# Fitting a minibinder to the loops of a cytochrome c domain

How do you grip a surface made largely of loops, where greasy side chains sit among exposed backbone groups and a lysine's positive charge? That is the problem posed by our target, a Planctomycete-type cytochrome c domain-containing protein from unclassified Gammaproteobacteria.

Here is the target: MRHRRSIFGSLILSATVLVLSACDKAPPEPQVSFSKDVQPILARHCLECHAGGEGTKASGLKLTNYDEVMQGTKFGPVIKPGDSLSSTLMILVEGRANSAINMPHGDRPPLSAEEIKTLRLWIEQGAKNN

And here is our starting binder, 66 residues long: QDVDEIEEELIKMYQKLKKEKKKGGESKKFRNMKKRLKKRMDRLAKMNDPRIRQYLIMLEIAMASL

Here is the predicted structure of the unmutated complex.
Amino acid sequence: MRHRRSIFGSLILSATVLVLSACDKAPPEPQVSFSKDVQPILARHCLECHAGGEGTKASGLKLTNYDEVMQGTKFGPVIKPGDSLSSTLMILVEGRANSAINMPHGDRPPLSAEEIKTLRLWIEQGAKNN
Amino acid sequence: QDVDEIEEELIKMYQKLKKEKKKGGESKKFRNMKKRLKKRMDRLAKMNDPRIRQYLIMLEIAMASL
């Protein structure tokens, strides 16, 4: 005589509707100002080495004002307005180049995630003199 | 004259320069090595290769702190 299995009904109510709102897009980012938001970041992290006061020997890159930032180096610009991913400044401060040349150099602390975001947004918004 | 080989050559020259600065400061040897690297970079800029040019921008920035 074969034993009949008792079927235990599952009462698992599948009332769990996947909440589609859990990862909605963040609000649009506010306008980033060069003078108010970007220049202080450059002053804090960059101007020890990248100000015009490095004497006659320091001709690589000056970051002391908007015109110098946009002029870049003798080999070309470090900012591509609208394209932070391709901007050489961002490649360096995000550590995307060779470890020997990423910025800041040496034992200087990296830029914070918030500072990186601020620079990225300013460039994506057109790198304006605002 | 592969772009990857050029980039590797440049980073090796930069690393040697950085090591010499750490060892002997701004010696005559260091200044001569720096001049040699800058001349190489200027010659490579004439190739008008966008990838090489971006690498030259990065090296010019890095050398400013030496």

The binder's third helix lies across the site, touching the target's L61, T88, L92 and M103. Its second helix meets target K74 and F75, and its first reaches the loop carrying target A100 and I101.

Every structure, and the effect of every substitution, is computed rather than measured. Each design is built from the best so far, which we call the reference, and compared with it.

## E26K+E60K

Predicted binding strength for E26K+E60K is far lower than for the reference. Binder position 26, in a loop, has no steady target contact either way. On the third helix, E60 rests against target G60, T73 and F75. Lysine there touches target S59 and F75 and puts its charge near target K74, so repulsion is a plausible cause.

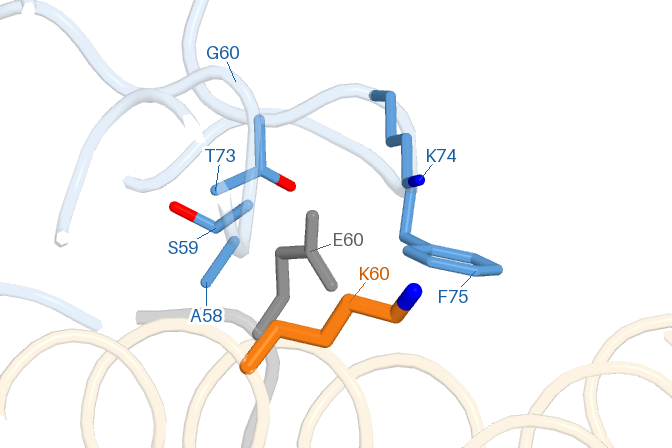
E60K, with the old side chain gray, the new one orange, and target residues including S59, K74 and F75 blue. Here and below, any dashes link polar atoms that lie close in one sampled model; some don't hold up in repeat predictions, and the text doesn't count them.

## Y14I+R53I+Q54Y

Set against the reference, Y14I+R53I+Q54Y is predicted to be much worse. In the reference, Y14 hydrogen-bonds to target H105, R53 leans on target F75, and Q54 hydrogen-bonds to target T88 and the S86 backbone. Disrupting those polar links may be costly, but the variant cannot be placed reliably, so its contacts are unknown.

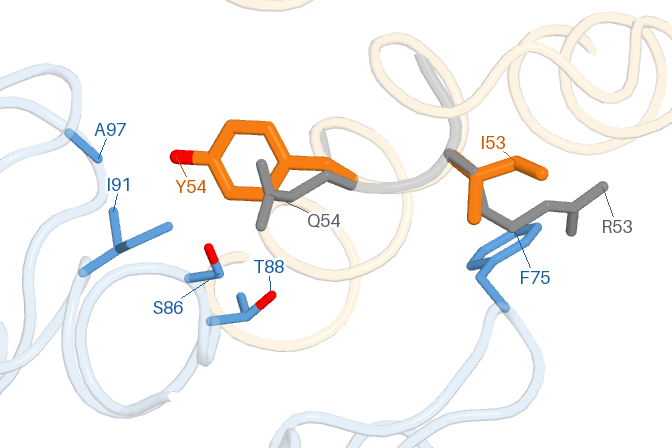
Q54Y and R53I, laid onto the earlier design's pose, near target F75, S86 and T88.

## I11L+A62K+A64G

The affinity of I11L+A62K+A64G is estimated to be far below that of the reference. I11 originally touches target N98 and A100, A62 sits against target I101, and A64 only grazes the surface. No trustworthy arrangement emerges afterwards. Lysine may crowd the target loop and glycine may loosen the helix, but we cannot separate their effects.

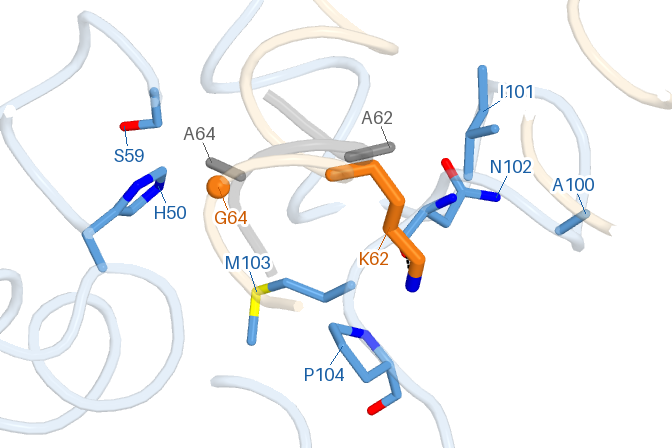
A62K and A64G, with target H50, S59, I101 and M103.

## I11N+R53V+E60Q

With I11N+R53V+E60Q, we expect a much poorer binder than the reference. Asparagine puts a polar group where isoleucine meets target N98 and A100, while the other substitutions alter two neighbours of target F75. Both flanks may suffer, though the modelled complex is too uncertain to tell.

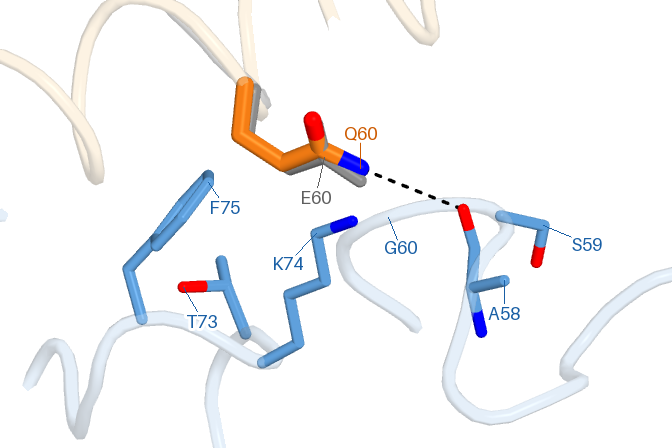
E60Q beside target G60, T73, K74 and F75.

## L56V+A62H

Computed binding for L56V+A62H looks far weaker than for the reference. Valine keeps leucine's contact with target F75. H62 still touches target I101, adds a hydrogen bond to its backbone, and reaches target M103 and H105. However, binder I57 and M58 lose target T88, and binder I61 loses target T73. Perhaps accommodating the ring shifts the helix.

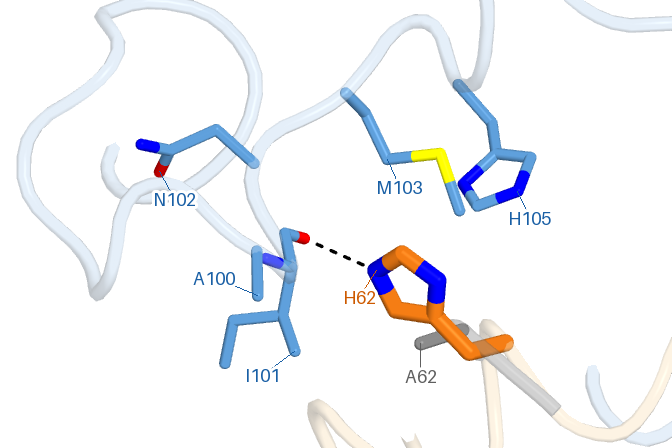
A62H among target I101, M103 and H105.

## Y14L+Q54E+E60W

For Y14L+Q54E+E60W versus the reference, the prediction is far worse. Tryptophan keeps the glutamate's contacts and adds target K74. But L14 and E54 only brush the target, giving up the hydrogen bonds to its H105, S86 and T88. Those losses may outweigh anything the large ring offers.

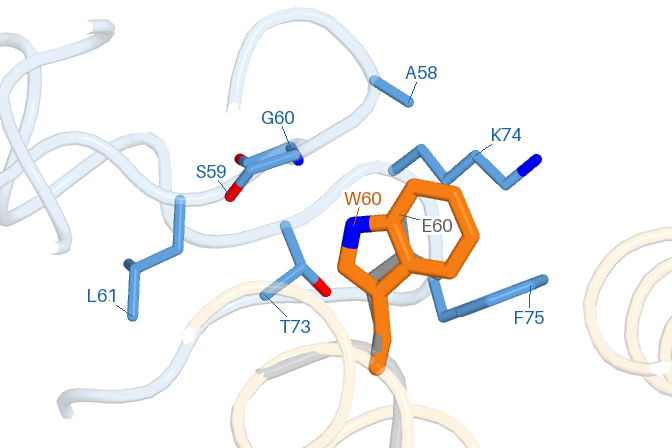
E60W alongside target G60, T73, K74 and F75.

## L56H+A62S

We estimate a much lower affinity for L56H+A62S than for the reference. Both positions keep their partners, target F75 and I101 respectively. Binder K18 gains a hydrogen bond to the target's A100 backbone, and binder E60 loses target T73. These contacts hardly explain the drop, although polar histidine may cover a phenyl ring less well than leucine.

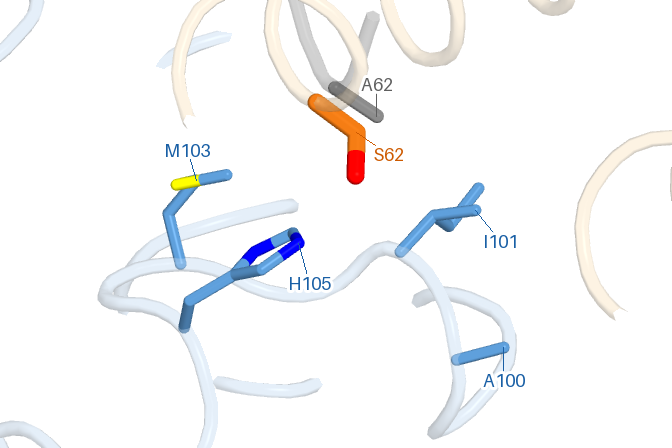
A62S near target A100, I101, M103 and H105.

## L56E+I61V

Put L56E+I61V in the binder, and it is predicted to bind far more poorly than the reference. Position 56 still meets target F75, but now with a carboxylate, which is costly to shield from water. The shortened V61 keeps target L61, L92 and M103 while losing T73. Either substitution could contribute.

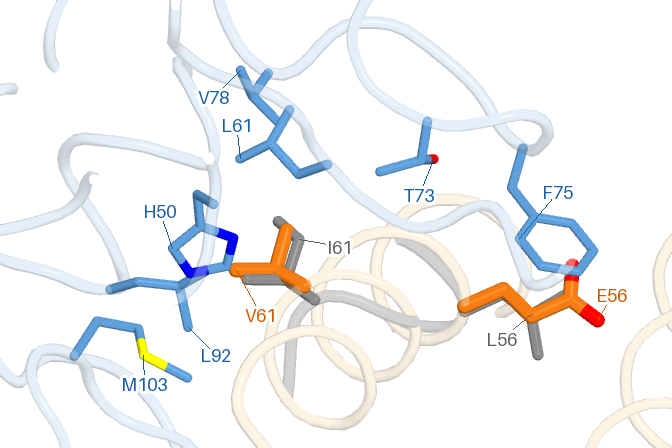
I61V and L56E, with target L61, T73, F75 and L92.

## A45V+Y55H+L56T

Modelled binding strength for A45V+Y55H+L56T falls far below the reference. Positions 45 and 56 stay against target F75, while position 55 loses its faint touch on target N98 and I101. Notice that every design replacing L56 fares badly despite keeping that F75 contact. Leucine's size and greasiness may suit the ring, though it is never changed alone.

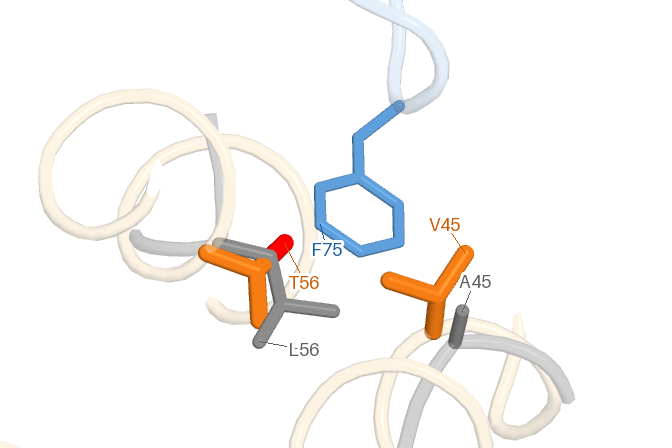
A45V and L56T around target F75.

## I11L+A62S

Compared with the reference, I11L+A62S comes out better in the prediction. L11 keeps target N98 and trades A100 for I101. S62 rests on target I101, as alanine does, but also hydrogen-bonds to that residue's backbone, while its own backbone bonds to target H105. Elsewhere, binder K18 bonds to the target's A100 backbone, binder Y55 settles against target I101, and binder I61 loses target M103.

A small hydroxyl plausibly satisfies the loop without crowding it. Yet each substitution has already appeared in a losing design, where the serine lacked these bonds, so context seems to matter. We carry both forward in the new reference.

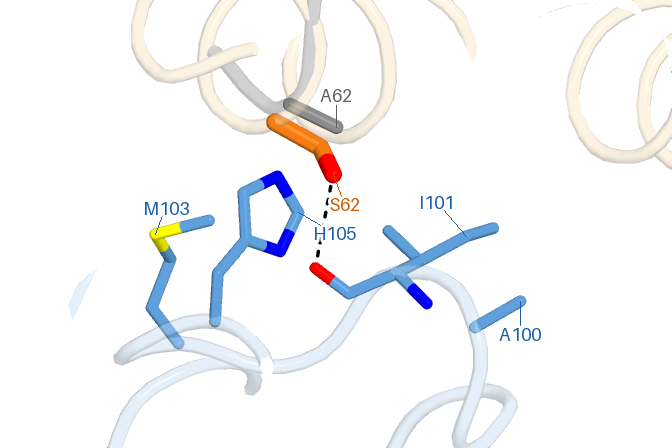
A62S beside the target loop bearing A100, I101, M103 and H105.

## I57V+M58E+L59A

The estimated affinity of I57V+M58E+L59A is far lower than that of our new reference. There, I57 covers target F75, G76 and T88, M58 covers target T88 and L92, and L59 meets target I101. Shrinking two and charging the third probably undermines the hydrophobic centre, and the variant finds no dependable placement.

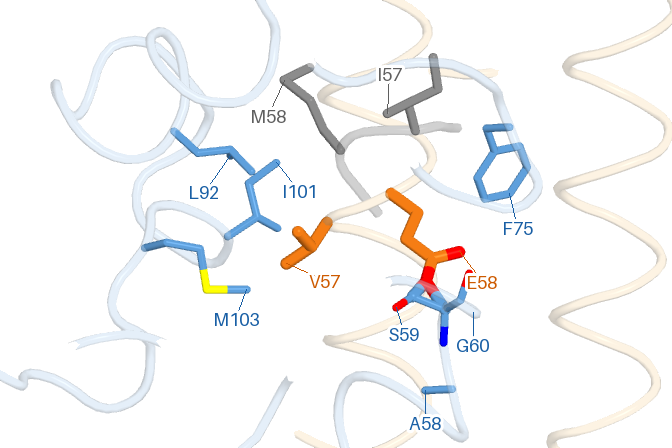
M58E and I57V, with target F75, L92, I101 and M103.

## Q15H+I61L

Q15H+I61L gives what we expect to be a much poorer binder than the reference. Histidine only skims target A100, where glutamine sits closely. At binder position 61, leucine keeps target L61 and L92 but exchanges V78 for H50 and T73. Binder K18 loses its hydrogen bond, and binder S65 leaves target C49. Even different branching may disturb the fit, though histidine could share the blame.

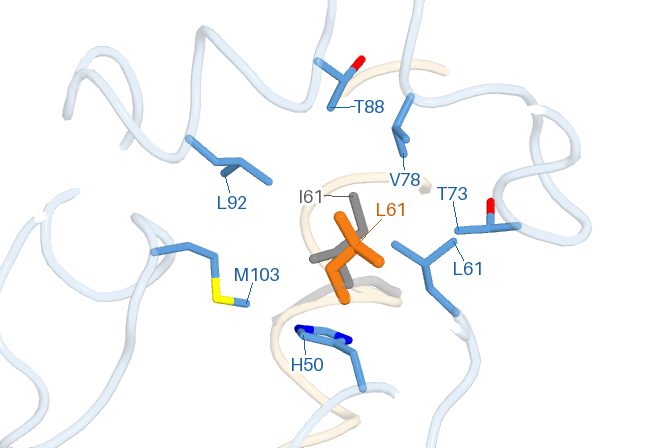
Binder I61L among target H50, L61, T73, V78 and L92.

## L59W+E60W

Binding for L59W+E60W is computed to be far weaker than for the reference. Both tryptophans retain the old contacts, adding target N98 and K74 respectively. Now look at the binder's first helix: L11 loses target N98, Y14 loses target I101, and K18 loses its bond to target A100. The added bulk may push that helix off its loop.

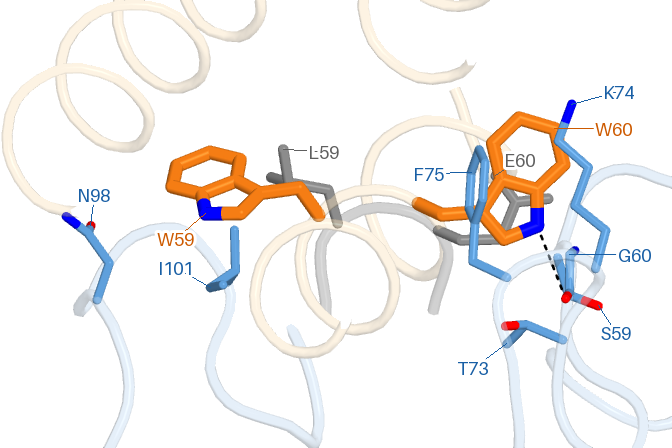
E60W and L59W, with target K74, F75, N98 and I101.

## D42E+I57F+S62W

Weighed against the reference, D42E+I57F+S62W is predicted to be much worse. Beforehand, D42 forms a salt bridge with target K74, I57 fits against target F75, G76 and T88, and S62 bonds to the target's I101 backbone. Two large rings may simply not fit, but we have no reliable complex in which to check.

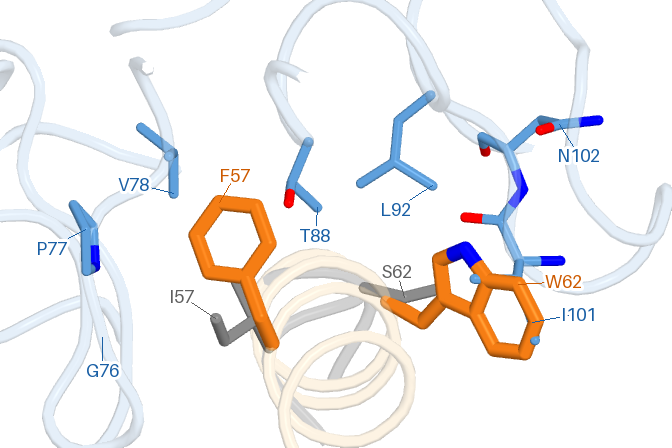
S62W and I57F, laid onto the earlier design's pose, near target G76, T88, L92 and I101.

## I61V+M63I+S65A

The affinity of I61V+M63I+S65A is estimated to be higher than that of the reference. V61 keeps target L61 and L92 while letting go of V78. Position 63 has no lasting target contact either way. A65 keeps target C49 and exchanges serine's hydrogen bond to H105 for packing against M103 and H105. Binder Q54 also loses its bond to the target's S86 backbone.

Why might giving up hydrogen bonds be affordable? Alanine favors helices and is easier to bury than serine, which could compensate. Still, no substitution is isolated, and I61V also appears in the unsuccessful pairing with L56E. All three go forward into the reference.

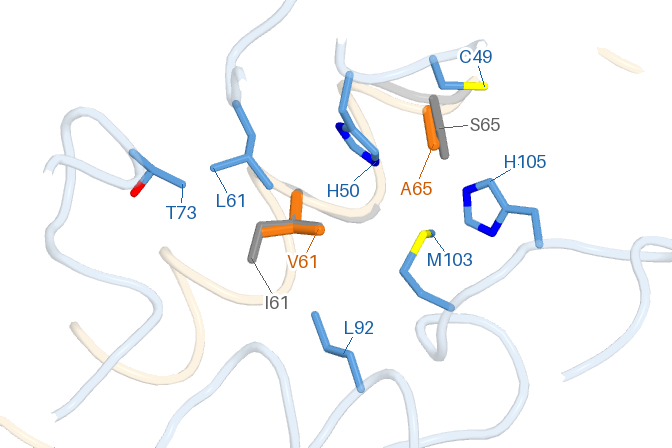
I61V and S65A, with target C49, L61, L92, M103 and H105.

## Q54E+A64G

With Q54E+A64G, the binder is predicted to be about on par with the reference, which we keep. Glutamate preserves glutamine's hydrogen bond to target T88, perhaps explaining the tolerance. Glycine replaces alanine's contact with target G60 by glancing touches. Both substitutions appear earlier in much poorer designs, where their companions or the different background may be responsible.

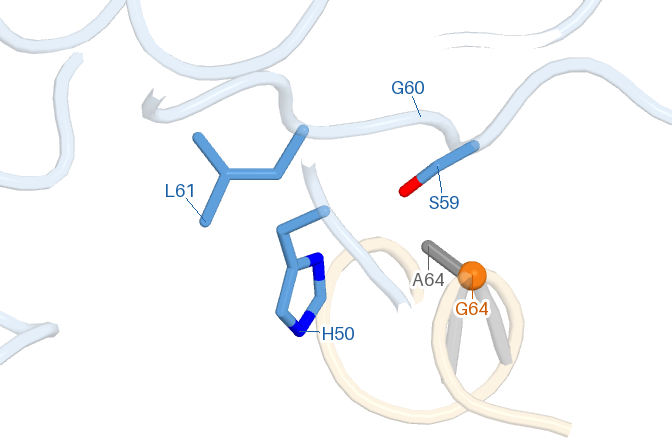
A64G near target H50, S59, G60 and L61.

## I11L+I61V+A62S+M63I+S65A

The best design overall carries these five substitutions and is predicted to bind far better than the start, with a confidently modelled interface.

Here is its sequence: QDVDEIEEELLKMYQKLKKEKKKGGESKKFRNMKKRLKKRMDRLAKMNDPRIRQYLIMLEVSIAAL

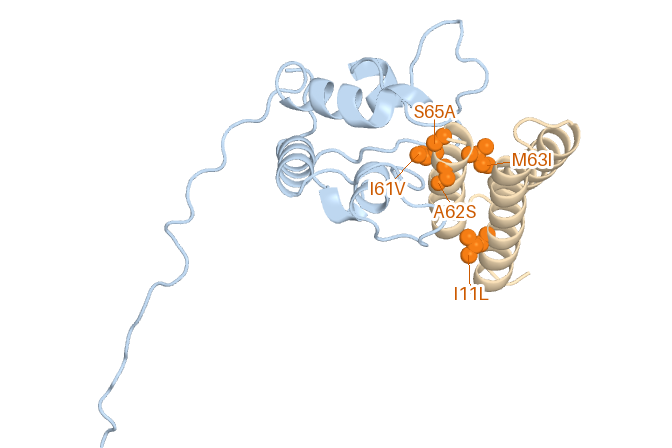
The whole final complex, with the target pale blue, the binder pale orange, and side chains that differ from the start as orange spheres.

So what does this target want? Since the substitutions always come in groups, each preference is an inference. The predictions favor a hydrophobic centre on the binder's third helix, with I57, M58 and V61 together covering target L61, T88 and L92. They favor surrounding target F75 with binder M41, A45 and L56, and keeping the acidic binder residues D42 and E60 near target K74. Binder position 54 seems to accept glutamine or glutamate as a hydrogen-bond partner for target T88.

Around target I101, they favor packing from binder L11, Y14, Y55 and L59, with binder K18 and a small serine at 62 bonding to the loop's backbone. Alanine at binder position 65 fits against target C49, M103 and H105.

They disfavor designs with lysine at binder position 60, a charge at 58, smaller or polar residues at 56, or bulky replacements at 57, 59, 60 and 62. Above all, they favor side chains that fit their own spot while leaving the rest of the interface seated.